A nanobody against PhnH from Holdemania: interface substitutions, worked one at a time

The target is PhnH, a phosphonate C-P lyase system protein from Holdemania, possibly shown here as a single domain. The binder is a nanobody, a single antibody domain that grips mainly through three loops, CDR1, CDR2 and CDR3. Structures and outcomes alike are model predictions here; none comes from an experiment.

Target sequence: MNKEQVYSLHRVYRKVLDAMARPGTIQSLQEESAMIRLDGGCLPAAQCLIQLLLDADTTFCAFSADEALERKISQLTYCPIRPLEKAAYVLVTKSVAAALPSVIEQVSGGTLEDPQLGATLIVECSALKSGGELVLKGPGIQEAVRCQIETRAGWIEARAEKNAEFPLGVDLIFVDPKGQLLCLPRTTQISKEAEAWPM

Starting nanobody, numbered sequentially along the chain: QVQLQESGGGLVQAGGSLRLSCAGSGRTSRLRWTAWFRQAPGKEREFVSSIKRRSNMIVYRDSVKGRFTIARDNAANAVYLQMNSLKPEDTAVYYCAASERFSRYDYWGQGTQVTVSS

Predicted starting complex, target first:
Amino acid sequence: MNKEQVYSLHRVYRKVLDAMARPGTIQSLQEESAMIRLDGGCLPAAQCLIQLLLDADTTFCAFSADEALERKISQLTYCPIRPLEKAAYVLVTKSVAAALPSVIEQVSGGTLEDPQLGATLIVECSALKSGGELVLKGPGIQEAVRCQIETRAGWIEARAEKNAEFPLGVDLIFVDPKGQLLCLPRTTQISKEAEAWPM
Amino acid sequence: QVQLQESGGGLVQAGGSLRLSCAGSGRTSRLRWTAWFRQAPGKEREFVSSIKRRSNMIVYRDSVKGRFTIARDNAANAVYLQMNSLKPEDTAVYYCAASERFSRYDYWGQGTQVTVSS
């Protein structure tokens, strides 16, 4: 890895750290994504996260219409592939966005002894800053934050069920084709704009 | 099942140096990142530096780059933060944190006070 790629990964690191600390805020990986050339199968921003997060000391699986993607990622990162229910990182590409609710249901949410075993999902969406408006609350949010994530329906409900009992659950990292990044830790509460608020 | 303990804090004059240590115990074999954060009174906790276990990838907050050095001693199961050219603005409680997945720091120490006087 050359010096420019190393500096790029340092910026990706800082941006993911910030996005996790302030859920629902947008970070841009556009500069970092422009420096990565992909054979296809996943978004350039997803590849930035793959290079940052995956190595021989963790595990993953990937869902894509590109059947070769998972093997290519494993060869690039030396990260071993594991079954969905045991993988630490799970990539869900835009090509199979409809699978996200089912993937969330099947991934590890951790155990009470080892809640850190809950999966982190890297999710490609159609767009950030468009789609139905969501209201976020929880750690890292003063009162409420609004965000928009354009993708197939059903993931919010599946996530709510998976994350129902703290400290168990999963963390989600969304990226879009413009290189935008948004994080939803398991502790973030999500409601749809049209839902009635509890009194 | 991981415990982190910071040491090495104290009072130092501006321009001086301190070396912080973070000792890990318990199931540390799965930790992939160790980081230092700091928090001054009335301010949000902020990132200072981190080191990845295998690749020796090291990241610094811009304001400490060139003055602070993070290092890992695998035999001692410890991470160090060498702080040189200290400034009053570096005054804070310094926390060691560790993660199996860098996006979440699951384990935190109790903190060690660093005070830099004018």

In the computed complex, the nanobody covers a mixed surface. Its CDR3 residue Phe102 sits in a greasy patch made by the target's Tyr13, Val16, Leu17, Leu52 and Leu53. Met57 in CDR2 lies on the target's Leu9, His10 and Leu52. Around these, charged binder residues face target acids: Arg27 pairs with Asp114, Lys52 with Asp55 and Arg54 with Asp57. Also in CDR3, Arg101 bonds to the target's backbone at Gly118, while Glu100 and Tyr107 both hydrogen-bond to Gln116. This design is the first baseline.

Q: The first candidate carries I58T. Ile58, in CDR2, makes a hydrogen bond to the target's His10 through its backbone, and its side chain has no listed contact. Claim: this candidate and the baseline are predicted to bind about equally. True or false?

A: False; the candidate is predicted to bind better, and it becomes the baseline. Thr58 keeps the backbone bond to His10. Elsewhere, the binder's Arg32 gains a hydrogen bond to the target's Tyr89. The contacts don't show how residue 58 would cause that, so the gain is not really explained.

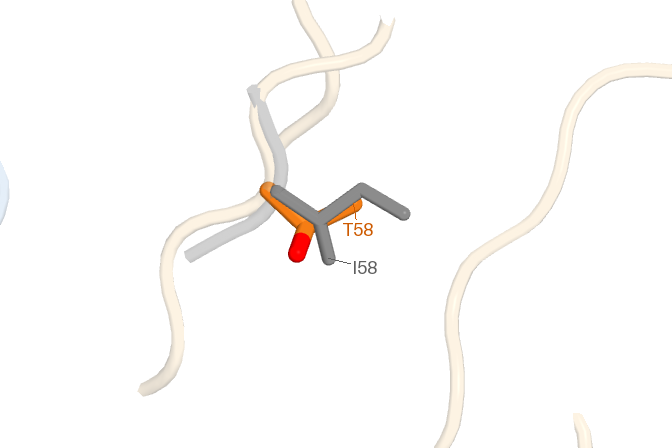
I58T, with the old side chain in gray and the new one in orange; no target residue (these are drawn in blue) is close enough to appear. The close-ups each come from a single predicted structure, whose polar contacts are dashed; a bond that most other predictions lack is treated as absent in the text.

Q: Next come M57I and R101K together. Met57 packs against the target's Leu9 and His10. Arg101 lies against Ala88, Tyr89 and Leu117 and bonds to the backbone of Gln116 and Gly118. Is this pair something I'd regret ordering, going by predicted binding?

A: Probably; predicted binding gets far worse, and the baseline stays. The model finds no placement it trusts, so there are no new contacts to read. Either substitution, or both, could be responsible.

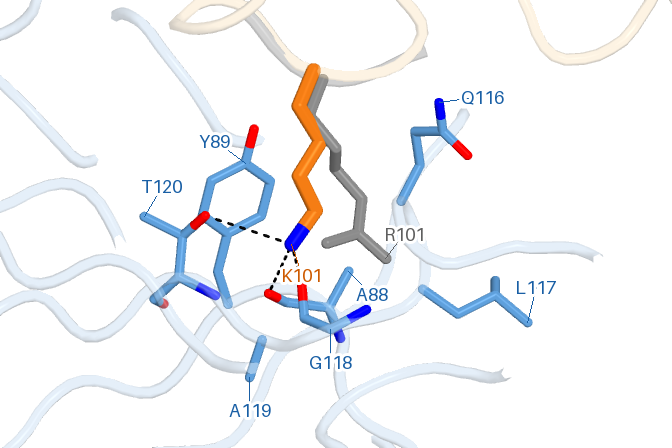
R101K, shown with target residues Ala88, Tyr89, Gln116, Leu117, Gly118, Ala119 and Thr120.

Q: Now M57I is made alone, with Arg101 left in place. Met57 still touches Leu9 and His10 of the target. Hypothetically, would this make the binder better or worse at binding the target, by prediction?

A: Far worse, so the baseline is unchanged. Again no reliable pose emerges. M57I is therefore enough by itself to spoil the prediction. Both side chains are greasy, so the likely difference is shape: isoleucine is shorter and branched, and may not reach as methionine does.

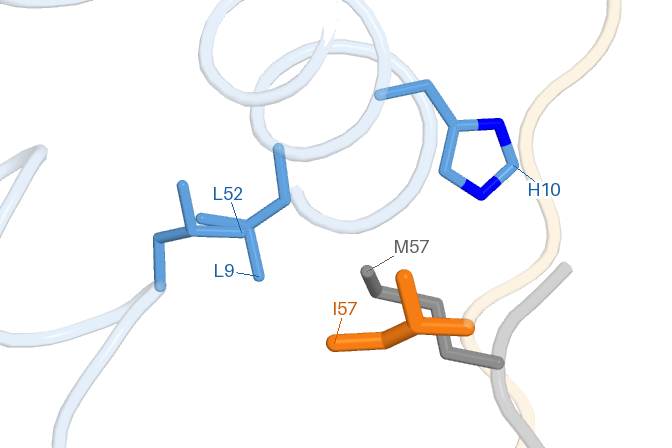
M57I, shown with target residues Leu9, His10 and Leu52.

Q: This candidate pairs R54I with F102H. Arg54, in CDR2, has a salt bridge to the target's Asp57 and lies against Asp55 and Ala56. Phe102 fills the patch of Tyr13, Val16, Leu17, Leu52 and Leu53. How would the pair change the predicted interaction?

A: It would weaken it greatly, and the baseline stands. The model settles on no dependable pose. Isoleucine cannot form a salt bridge, and histidine is more polar than the patch around it; either could hurt, but the two are not separated here.

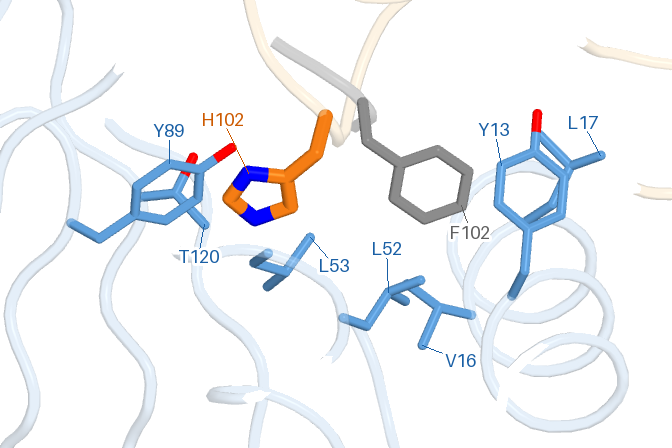
F102H, laid onto the earlier design's pose, with target residues Tyr13, Val16, Leu17, Leu52, Leu53, Tyr89 and Thr120.

Q: Position 102 changes again, in L31V plus F102L. Leu31, in CDR1, has no steady contact with the target, while Phe102 occupies the same greasy patch. Which better describes this candidate: a stronger predicted binder than the baseline, or a weaker one?

A: A stronger one, and it becomes the baseline. Leu102 still packs on Tyr13, Val16, Leu52 and Leu53, and Val31 still touches nothing steadily. Leucine probably suits the patch because it is also greasy, though the pair was tested only together. The gain comes despite Glu100 losing its hydrogen bond to Gln116.

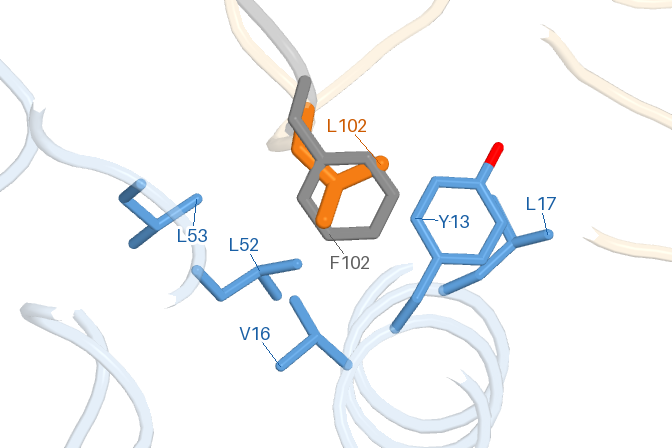
F102L, shown with target residues Tyr13, Val16, Leu17, Leu52 and Leu53.

Q: W33F swaps one aromatic side chain for a smaller one. Trp33, in CDR1, packs on the target's Tyr13. Does this candidate hold on to the target more tightly, by prediction?

A: Seemingly yes, and it is the new baseline. Phe33 still packs on Tyr13. Nearby, the binder's Arg53 gains a salt bridge to Asp57 and Met57 now reaches Tyr13, while Arg30 gives up a salt bridge to Asp114. The smaller ring may keep the aromatic contact while letting its neighbors settle.

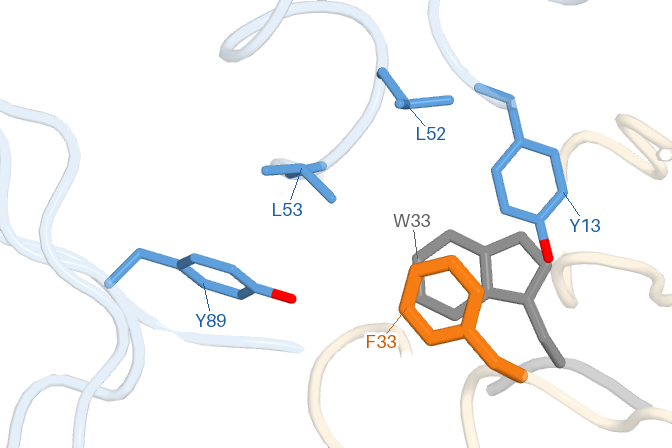
W33F, shown with target residues Tyr13, Leu52, Leu53 and Tyr89.

Q: R104M acts in CDR3. Arg104 lies against the target's Arg186, a positive charge facing another. Claim: this candidate and the baseline are predicted to bind about equally. True or false?

A: False; the candidate is predicted to bind worse, and the baseline is kept. Met104 still packs on Arg186, and the clash of like charges is gone, so relieving that charge is not enough by itself. Perhaps a greasy side chain gains little beside a charged one.

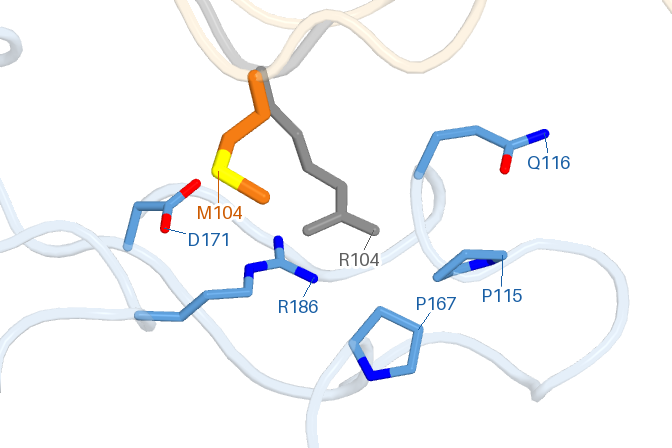
R104M, shown with target residues Pro115, Gln116, Pro167, Asp171 and Arg186.

Q: Y107T replaces a CDR3 tyrosine that hydrogen-bonds to the target's Gln116. Going by predicted binding, is it a substitution I'd regret ordering?

A: Probably; predicted binding becomes far worse, and the baseline remains. Thr107 has no steady contact with the target. Threonine also carries a hydroxyl, but it is much smaller and likely falls short of Gln116.

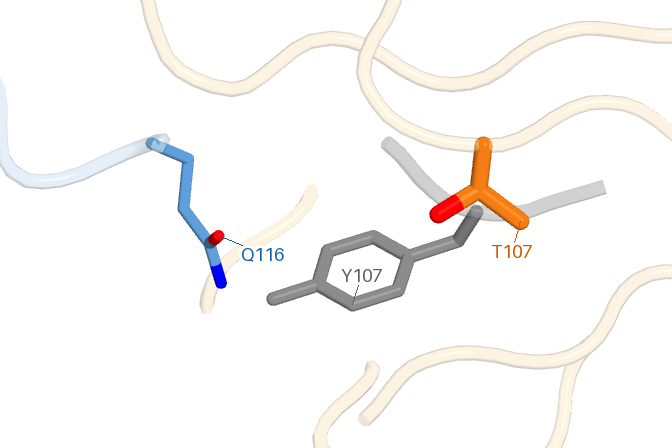
Y107T, shown with target residue Gln116.

Q: Here K52H and Y107R arrive together. Lys52, in CDR2, forms a salt bridge with the target's Asp55 and packs on Leu52. Tyr107 bonds to Gln116. Hypothetically, is the binder predicted to become better or worse?

A: Far worse; the baseline holds. No pose is reliable enough to show new contacts. Histidine is a weaker partner for an acid than lysine, being mostly uncharged at neutral pH, but the result cannot be pinned on either substitution.

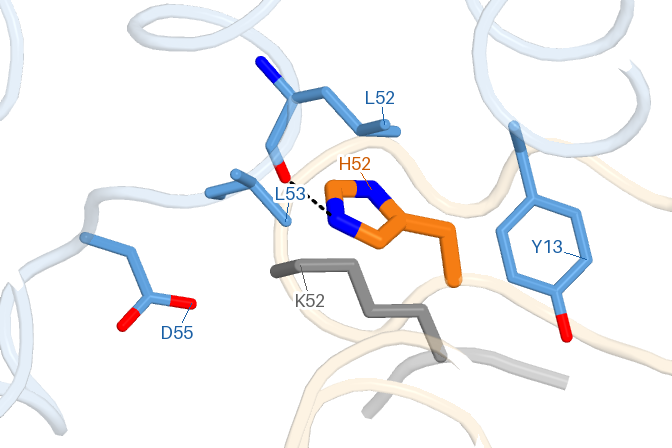
K52H, shown with target residues Tyr13, Leu52, Leu53 and Asp55.

Q: S50P and R104Q are paired. Ser50, in CDR2, hydrogen-bonds to the target's Tyr13; Arg104 still sits against the like-charged Arg186. How would the pair change the predicted interaction?

A: It would weaken it badly, so the baseline stays. Pro50 packs on Tyr13 and Leu17 but no longer bonds to Tyr13, as a proline side chain cannot hydrogen-bond. Gln104 has no steady contact. The two effects remain tangled.

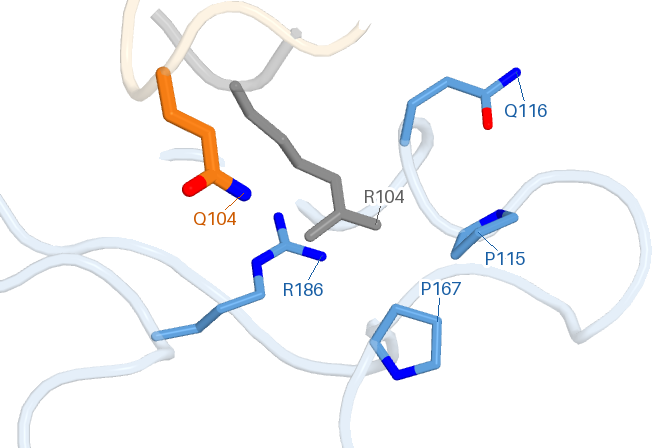
R104Q, shown with target residues Pro115, Gln116, Pro167 and Arg186.

Q: E100A trims a CDR3 side chain that lies against the target's Gln116. Which describes this candidate better: a stronger predicted binder than the baseline, or a weaker one?

A: A much weaker one, and the baseline is retained. Ala100 makes only a faint contact, with Tyr89, and the packing on Gln116 is gone. Alanine is probably too small to cover that residue.

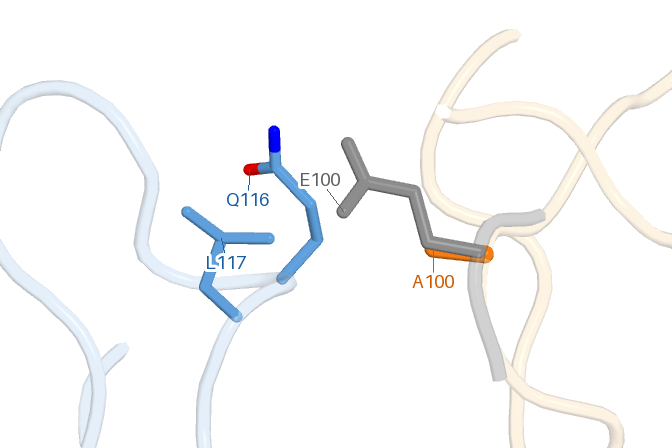
E100A, shown with target residues Gln116 and Leu117.

Q: R104N and D106A come as a pair in CDR3. Arg104 faces Arg186 of the target, and Asp106 packs on Gln116. Is this candidate predicted to hold the target more tightly?

A: Seemingly yes, and it takes over as the baseline. Asn104 only grazes Asp171 and Arg186, and Ala106 only grazes Gln116, so the gain does not come from added contact there. Losing the like charge beside Arg186 may help, but R104M lost it too and fared worse. The pair's credit stays shared.

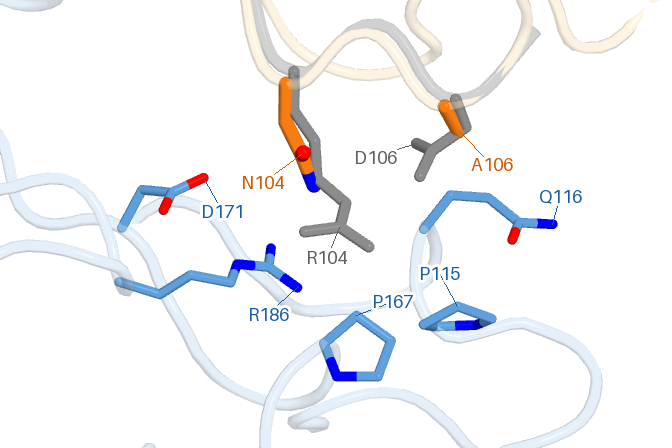
R104N and D106A, shown with target residues Pro115, Gln116, Pro167, Asp171 and Arg186.

Q: R54K joins N104G. Arg54 has its salt bridge to the target's Asp57 and packs on Asp55; Asn104 barely meets Asp171 and Arg186. Claim: this candidate and the baseline are predicted to bind about equally. True or false?

A: False; the candidate is predicted to bind far worse, and the baseline is unchanged. Lys54 keeps the salt bridge, as its positive charge allows, but leaves Asp55. Gly104 touches nothing steadily, and Tyr107 loses its bond to Gln116. Which substitution does the harm is unclear.

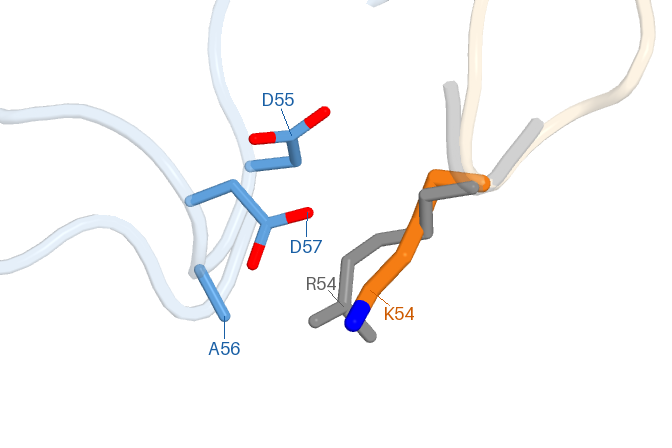
R54K, shown with target residues Asp55, Ala56 and Asp57.

Q: R101K now stands alone. Arg101 bonds through its side chain to the target's backbone at Ala88, Leu117 and Gly118, and through its own backbone to Tyr89. Would I regret ordering it, judging by predicted binding?

A: Probably; predicted binding gets worse, and the baseline stays. Lys101 keeps the bond to Gly118's backbone and adds one to Thr120, but those to Ala88 and Leu117 disappear. Charge is preserved, so the likely shortfall is lysine's smaller capacity for hydrogen bonds.

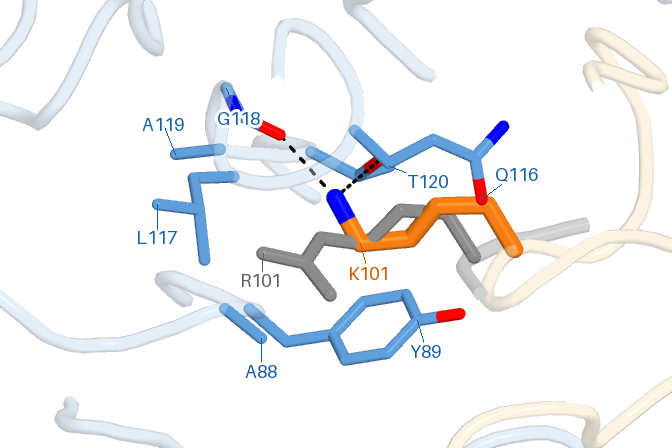
R101K on the later baseline, shown with target residues Ala88, Tyr89, Gln116, Leu117, Gly118, Ala119 and Thr120.

Q: L102W returns to the greasy patch, where Leu102 packs on the target's Tyr13, Val16, Leu17 and Met20. Hypothetically, does this make the binder better or worse, by prediction?

A: Far worse, and the baseline stands. The model offers no trustworthy pose. Tryptophan is greasy enough, so its bulk is the likelier problem.

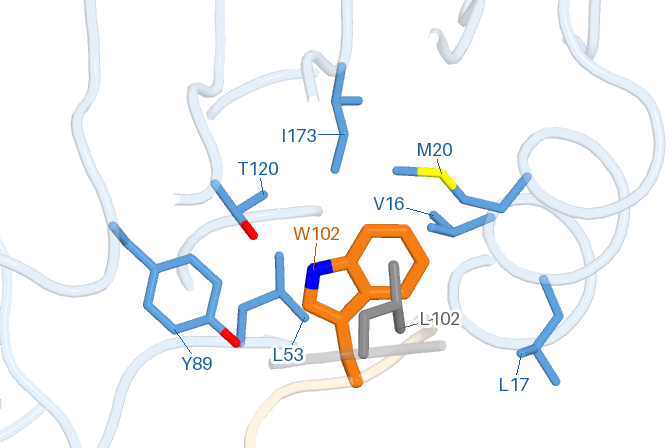
L102W, shown with target residues Val16, Leu17, Met20, Leu53, Tyr89, Thr120 and Ile173.

The best design overall is thus the baseline set by R104N and D106A, which also carries I58T, L31V, F102L and W33F. It is predicted to bind far better than the starting nanobody.

Final nanobody: QVQLQESGGGLVQAGGSLRLSCAGSGRTSRVRFTAWFRQAPGKEREFVSSIKRRSNMTVYRDSVKGRFTIARDNAANAVYLQMNSLKPEDTAVYYCAASERLSNYAYWGQGTQVTVSS

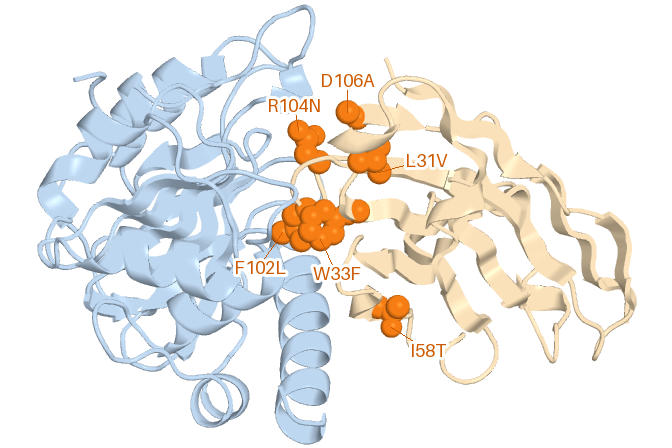
The whole final complex, with the target in pale blue, the binder in pale orange and the side chains that differ from the start as orange spheres.

What does this target want from a binder? The predictions favor a greasy, moderate-sized side chain at 102, against Tyr13, Val16 and Leu17: leucine does well, tryptophan does badly, and histidine fails in a pair. They favor methionine at 57, and a phenylalanine at 33 to meet Tyr13. At 101 they prefer arginine, whose side chain bonds to the target's backbone; lysine is a poorer stand-in. Glu100 and Tyr107 are best kept, since both cover Gln116 and the small replacements tried there cost a great deal.

Other lessons are less certain. Lys52 and Arg54 face the acids Asp55 and Asp57, so positive charge looks sensible, yet both were changed only in pairs. The same holds for Ser50 and its bond to Tyr13. At 104, near Arg186, asparagine is in the best design, but its share of the gain is unknown, and methionine is disfavored. Threonine at 58 is favored without a clear reason. Above all, the predictions advise against trimming contacts on Gln116, or forcing bulk into the greasy patch.